# A nanobody against archaeal elongation factor 1-beta

Target, archaeal elongation factor 1-beta (possibly a single domain): MATVGVIIQVVPGSPDADFDKISEECSKLIKAFAETERVDVKLEPMAFGLKAIKLLFLMEEEKGDLEPLEEQLKKVEGVQNAETIDVRRTIG

Starting nanobody: QVQLQESGGGLVQAGGSLRLSCAASGSVSDIYLMGWYRQAPGKQREFVAISFGSILDYAGSVKGRFTISRDNAKNTVYLQMNSLEPEDTAVYYCNVLTSRGDYWGQGTQVTVSA

Co-folded model of the target and the binder:
């Protein structure tokens, strides 16, 4: 059983988006999918006043494809896009 | 390029404590993960502890005895090792994951005598 570190980038559709609410909703979905208690959230500037929400979490590699999670995240109110930008194995 | 400087290893009696440090320098950008692995003679390298962002995780054999912490301003990770046992004897390796790559230290020897 291998643990992976995952970084998903969520892009809100507007600079006026409620980043806290979006982050909270995305974190709930990730916790359920990855069966984890913890998601770390980072806000990073983009162009034109937009901010990306980076969501960091650990999960078991056997949980498989992240596409279903990405599709769930895209349905969160205020989200324009969600994509996995990094997957890194931890040896545990 | 990223350089890792490990320190804090050595010889200690069972029940004792050591604190390992690993400072990352050079072309450091966003550091996503800092962690510790160890390798005893004749064994495969094994996970000890990581900090992934603010998320901490530990091998079961060290939970409650070892604590990982970070100083993000110094790009430095620490491993506080308490209640050391002879089974903790190993070379301890620092691991750092950045946006540019995955980096490993040269290792520091920890020896726990009975």
């Amino acid at each position: 059983m291998a643990t992976v570190g995952v970084i998903i980038q969520v892009v809100p559709g507007s600079p006026d988006a409620d980043f806290d609410k979006i982050s909270e909703e995305c974190s709930k979905l990730i916790k359920a999918f990855a069966e984890t208690e913890r998601v770390d959230v980072k806000l990073e500037p983009m162009a034109f006043g937009l901010k990306a929400i980076k969501l960091l979490f650990l999960m078991e590699e056997e949980k498989g494809d992240l596409e279903p999670l990405e599709e769930q995240l895209k349905k969160v109110e205020g989200v324009q896009n969600a994509e996995t930008i990094d997957v890194r194995r931890t040896i545990g | 390029q990223v350089q890792l400087q490990e320190s804090g290893g050595g010889l200690v009696q069972a029940g004792g404590s050591l604190r390992l440090s690993c400072a990352a320098s050079g072309s450091v950008s966003d550091i996503y993960l800092m962690g510790w692995y160890r390798q005893a003679p004749g064994k495969q390298r094994e996970f000890v502890a990581i900090s992934f962002g603010s998320i901490l995780d530990y091998a079961g054999s060290v939970k409650g005895r070892f604590t990982i912490s970070r100083d993000n301003a110094k790009n430095t990770v620490y491993l506080q090792m308490n209640s050391l046992e002879p089974e903790d004897t190993a070379v301890y390796y620092c691991n750092v994951l950045t946006s540019r790559g995955d980096y490993w230290g040269q290792g520091t020897q920890v020896t726990v005598s009975a």

The site was a face of the target's strands, centred on Gly5 to Ile7 and Leu56 to Leu58. It was bordered by Arg38 to Glu44 on one side and by Asp86, Arg88 and the C-terminal loop. The nanobody's CDR2 covered the middle, with CDR1, CDR3 and two framework aromatics around it.

The structures and binding effects described here are plausible, but they were computed and never measured. Residues are numbered sequentially along each chain, without an antibody numbering scheme. Each round mutated the reference, meaning the best design up to that point.

## CDR2 on the strand face

In round 1, tryptophan took the place of the binder's Phe52, and the nanobody was predicted to bind about as before. Phenylalanine had lain against target Gly5, Val6, Ile7, Leu56, Phe57 and Leu58. Tryptophan kept these neighbours, reached Arg88 and hydrogen-bonded to the backbone of Val6 and Phe57. The added contacts brought no clear gain, and the reference stayed unchanged.

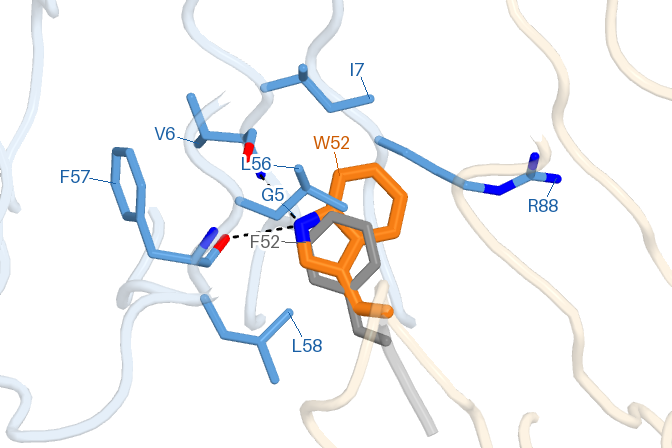
Tryptophan (orange) in place of Phe52 (gray), with target residues including Val6, Phe57 and Arg88 in blue. Throughout, dashed lines are the polar contacts of just the one model drawn; some don't hold up in repeat predictions, and the text doesn't count them.

Round 2 put glycine in place of the binder's Asp57, which shifted predicted binding unfavorably. Aspartate had rested against target Leu58, and the mutant could not be placed reliably. Glycine may have cost both that contact and some backbone rigidity.

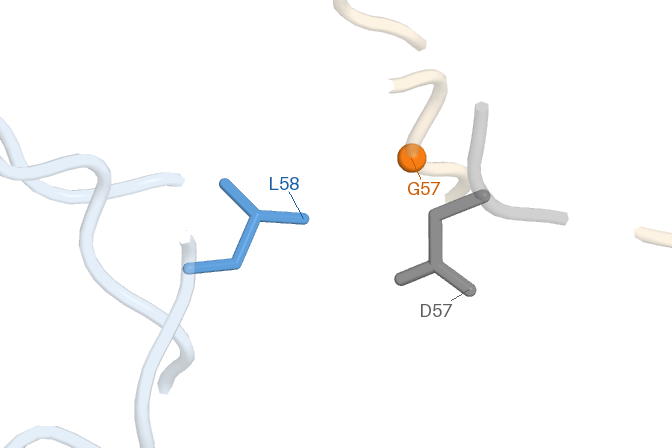
Glycine in place of Asp57, beside target Leu58.

With arginine in place of the binder's Gly53 in round 3, modelled binding appeared diminished. Glycine had only grazed target Asp40 and Leu56. A nearby acid might seem to invite arginine, but no dependable complex emerged, perhaps because the loop had little room for a side chain.

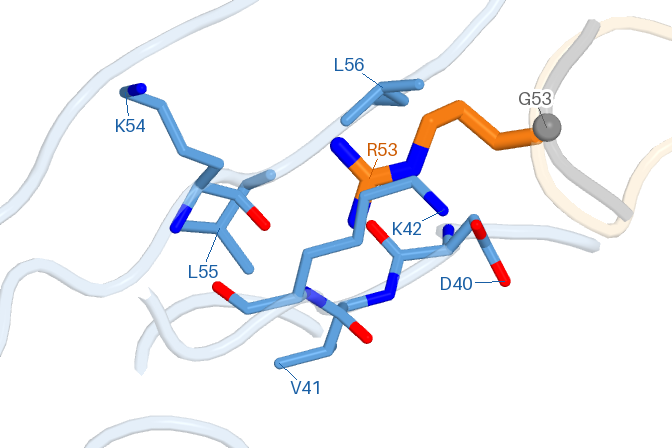
Arginine in place of Gly53, overlaid on the reference pose near target Asp40, Lys42 and Leu56.

## CDR1 and CDR2 around Ile7 and Asp40

Round 4 combined methionine in place of the binder's Tyr32 with valine in place of Phe52, a pair predicted to be detrimental. Both rings had touched target Ile7, and the mutant's position was uncertain. Losing flat hydrophobic surface was a likely cause, though the two effects could not be separated.

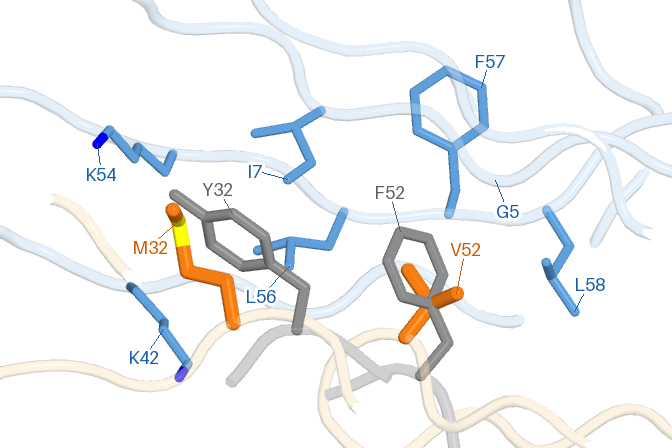
Methionine in place of Tyr32 and valine in place of Phe52, near target Ile7, Leu56 and Leu58.

In round 5, asparagine in place of the binder's Tyr32 and arginine in place of Ile55 together hindered computed binding. Tyrosine had covered target Ile7, while isoleucine had nestled against Arg38, Val39, Asp40 and Leu58. No convincing arrangement was found. Either polar replacement could have spoiled a nonpolar contact, and arginine might also have been repelled by Arg38.

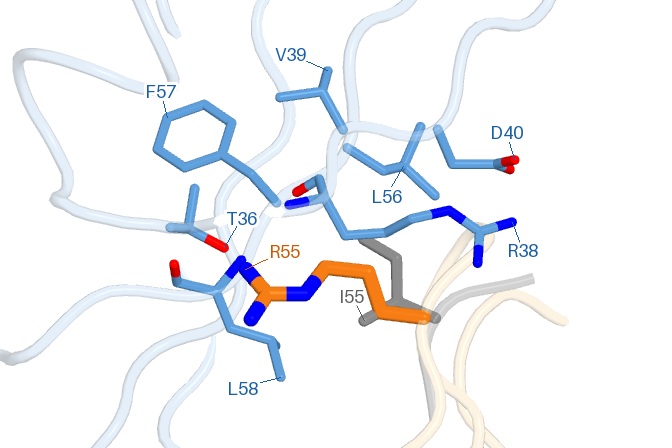
Arginine in place of Ile55, overlaid on the reference pose beside target Arg38, Asp40 and Leu58.

With proline alone in place of the binder's Ile55 in round 6, predicted binding fell and the docking became uncertain. Proline is nonpolar, but it is shorter and constrains the backbone, so it probably could not span target Arg38 to Leu58 as isoleucine had.

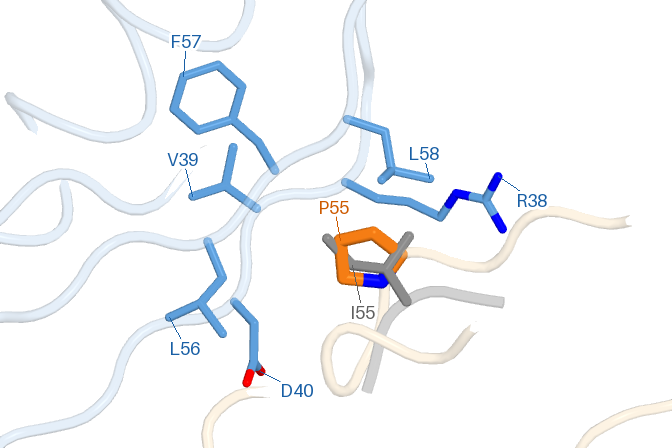
Proline in place of Ile55, near target Arg38, Val39 and Leu58.

Round 7 gave the binder glycine in place of Ile50 and tryptophan in place of Ser54, and it was expected to bind less readily. Isoleucine had contacted target Leu58 and Thr90. Serine had hydrogen-bonded to Arg38 and Asp40, with its backbone also bonding to Asp40. The mutant had no trustworthy placement, which could reflect a cavity at 50, crowding at 54, or both.

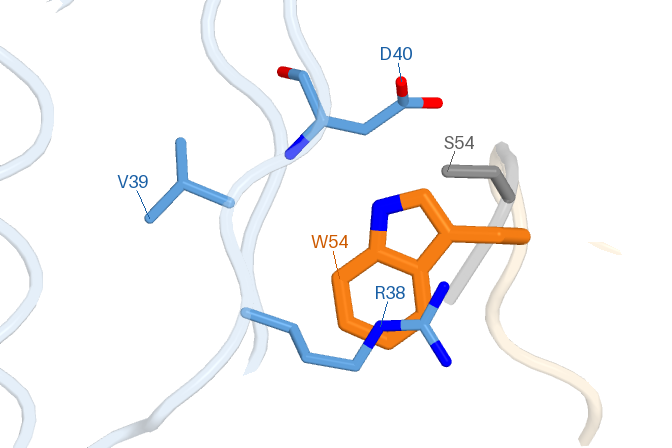
Tryptophan in place of Ser54, beside target Arg38, Val39 and Asp40.

Phenylalanine in place of the binder's Gly53 and arginine in place of Ser54, introduced in round 8, moved modelled binding unfavorably. The complex was again poorly defined. Two large side chains may have overfilled the turn facing target Asp40 and disrupted the hydrogen bonds that serine had made.

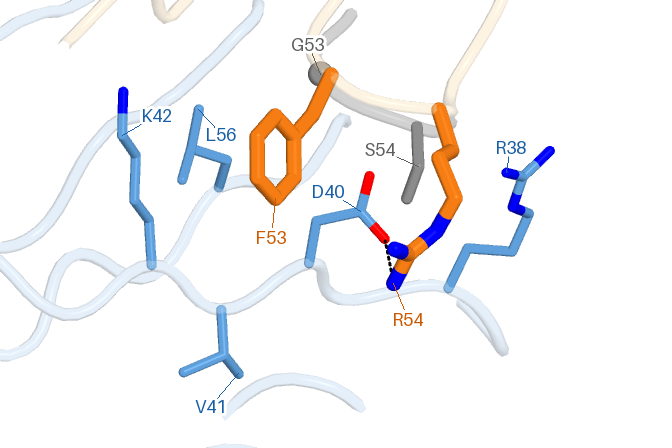
Phenylalanine in place of Gly53 and arginine in place of Ser54, near target Arg38, Asp40 and Leu56.

With asparagine in place of the binder's Gly53 and proline in place of Ile55 in round 9, predicted binding appeared greatly diminished. No reliable complex remained to inspect. The drop exceeded that for proline alone, suggesting that even a modest side chain at 53 added strain near target Asp40.

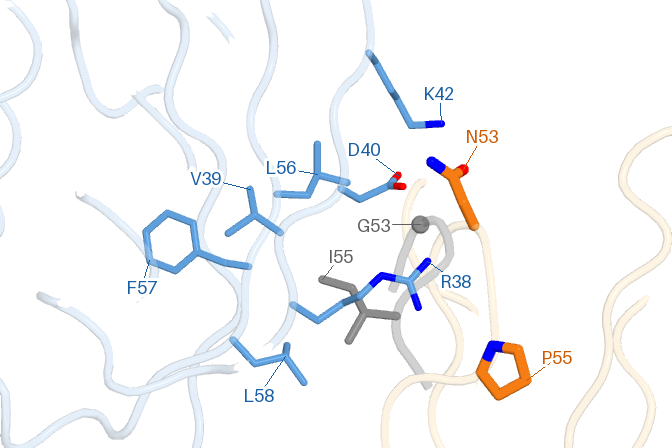
Asparagine in place of Gly53 and proline in place of Ile55, overlaid on the reference pose near target Asp40 and Leu58.

Round 10 tried phenylalanine in place of the binder's Tyr32 and valine in place of Ile55, which the prediction found detrimental. The mutations removed only a hydroxyl from the ring on target Ile7 and one carbon from the side chain on Leu58. Even so, the binding geometry became uncertain, and the contacts did not reveal which loss mattered.

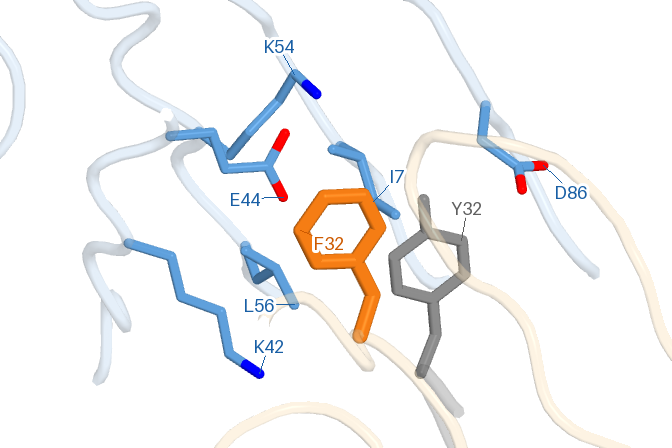
Phenylalanine in place of Tyr32, near target Ile7, Lys54 and Leu56.

In round 11, glutamate in place of the binder's Leu33 and proline in place of its Leu56 were together about neutral for computed binding. Neither leucine had touched the target consistently. Glutamate did not either, and proline merely brushed target Arg38, which may explain the tolerance. The starting design remained the reference.

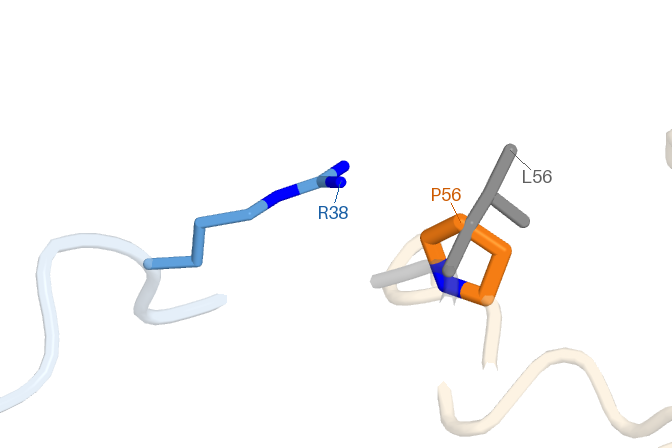
Proline in place of the binder's Leu56, beside target Arg38.

## The patch from Gly5 to Leu58

With asparagine in place of the binder's Phe52 in round 12, predicted binding fell sharply, and no credible placement was found. A small amide probably could not cover the nonpolar surface around target Ile7, Leu56 and Leu58, which both phenylalanine and tryptophan had occupied.

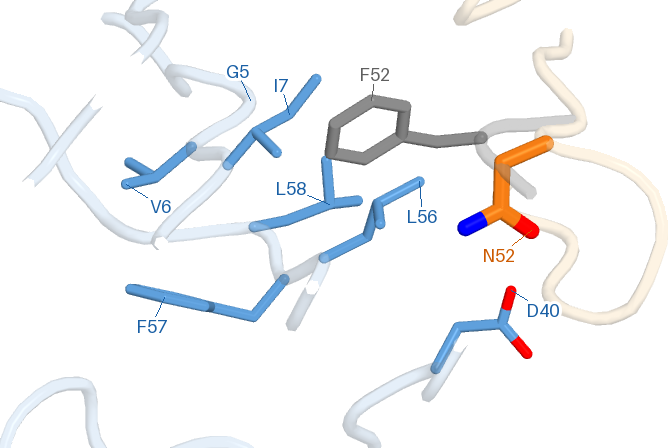
Asparagine in place of Phe52, overlaid on the reference pose near target Gly5, Ile7 and Leu58.

Round 13 paired tryptophan in place of the binder's Phe52 with asparagine in place of Asp57, and the nanobody was predicted to bind more readily. Tryptophan again covered the patch and bonded to the backbone of target Val6 and Phe57. Asparagine kept aspartate's contact with Leu58. Since tryptophan alone had been neutral, the gain appeared to need asparagine, whether by itself or in partnership. A neutral amide may be easier to bury beside a leucine than a carboxylate. Both mutations entered the reference.

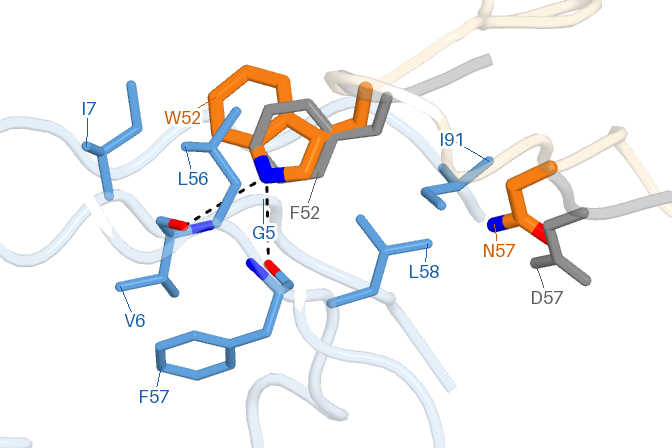
Tryptophan in place of Phe52 and asparagine in place of Asp57, near target Val6, Phe57, Leu58 and Ile91.

## The charged rim

In round 14, tyrosine in place of the binder's Leu97 shifted predicted binding strongly in the favorable direction. Leucine had touched only target Arg88. Tyrosine lay against both Arg88 and Asp86 and hydrogen-bonded to Asp86, so a ring with a polar tip seemed well matched to this charged pair. Elsewhere, the binder's Ile50 contacted target Thr90, and the backbone of its Leu56 bonded to target Arg38. Tyr97 was carried forward.

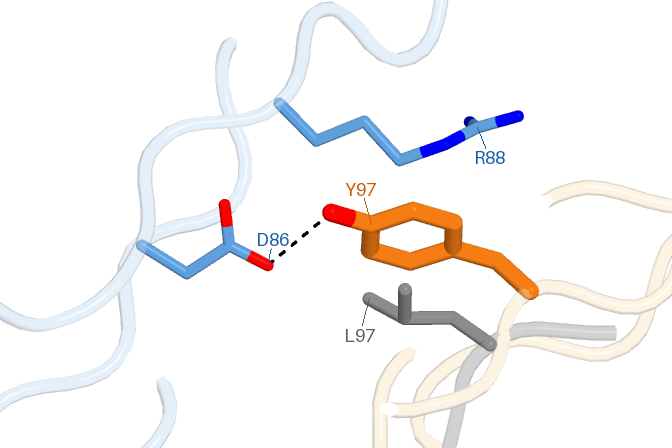
Tyrosine in place of Leu97, beside target Asp86 and Arg88.

With valine in place of the binder's Gly53 and arginine in place of its Leu56 in round 15, modelled binding appeared much diminished. The mutant could not be positioned with confidence. Valine may have crowded the turn at target Asp40, and arginine brought positive charge near Arg38, where leucine's backbone had bonded. Either could have contributed.

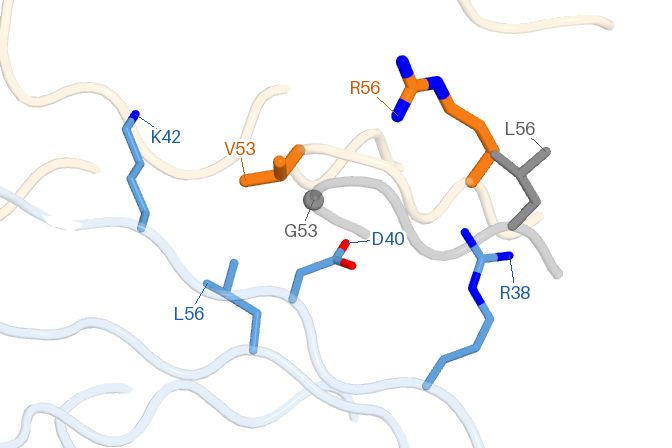
Valine in place of Gly53 and arginine in place of the binder's Leu56, near target Arg38 and Asp40.

Round 16 introduced serine in place of the binder's Asp30 and proline in place of its Leu56, a pair predicted to be beneficial. Aspartate had sat near the like charge of target Glu44, to which serine now hydrogen-bonded. Proline gave up the backbone bond to Arg38 and only skimmed Arg38 and Leu58. The binder's Tyr32 gained contact with target Leu56, its Phe47 with Gly92, and its Ile50 moved from Thr90 to Ile91. Relief of repulsion was the more natural explanation, but serine was never tested alone. Both mutations were kept.

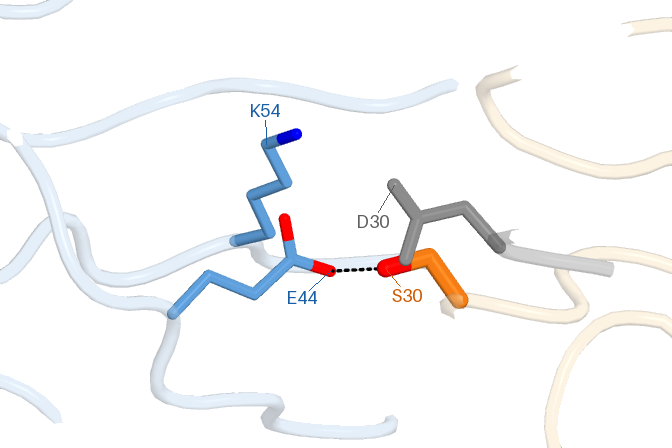
Serine in place of Asp30, near target Glu44 and Lys54.

## The interface as a whole

The best design carried Ser30, Trp52, Pro56, Asn57 and Tyr97: QVQLQESGGGLVQAGGSLRLSCAASGSVSSIYLMGWYRQAPGKQREFVAISWGSIPNYAGSVKGRFTISRDNAKNTVYLQMNSLEPEDTAVYYCNVYTSRGDYWGQGTQVTVSA

It was predicted to bind far better than the starting nanobody, with a confidently modelled interface.

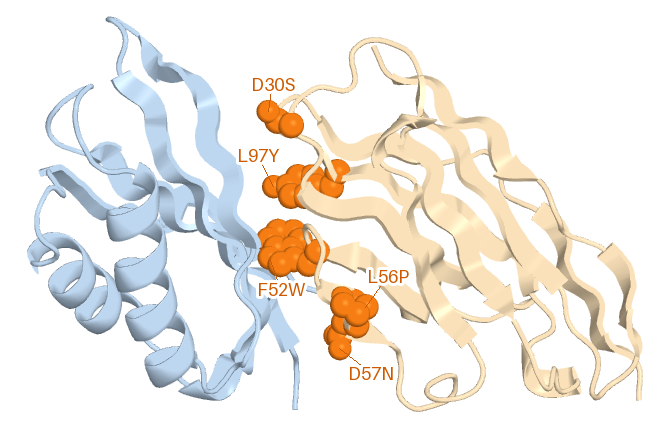
The final complex, with the target in pale blue, the binder in pale orange and the mutated side chains as orange spheres.

In that model, the binder's Tyr32 hydrogen-bonded to target Lys54, while its Asn95 and Asp102 engaged Arg88 through a hydrogen bond and a salt bridge. Binder Tyr37, Phe47, Ile50 and Asn57 held the target's C-terminal loop.

The predictions favored a large aromatic at binder position 52, over target Gly5 to Ile7 and Leu56 to Leu58, and a tyrosine at 97 against Asp86 and Arg88. They preferred neutral polar side chains at 30, facing Glu44, and at 57, beside Leu58, though each gain came with a partner mutation. They also favored keeping the binder's Gly53, Ser54 and Ile55 against target Arg38 to Asp40, along with its Tyr32 and Ile50. Apart from Gly53 and Ile55, those positions were changed only in pairs. The features to avoid were a small side chain at 52, any added bulk at 53, proline at 55, glycine at 57 and, probably, an acid facing Glu44.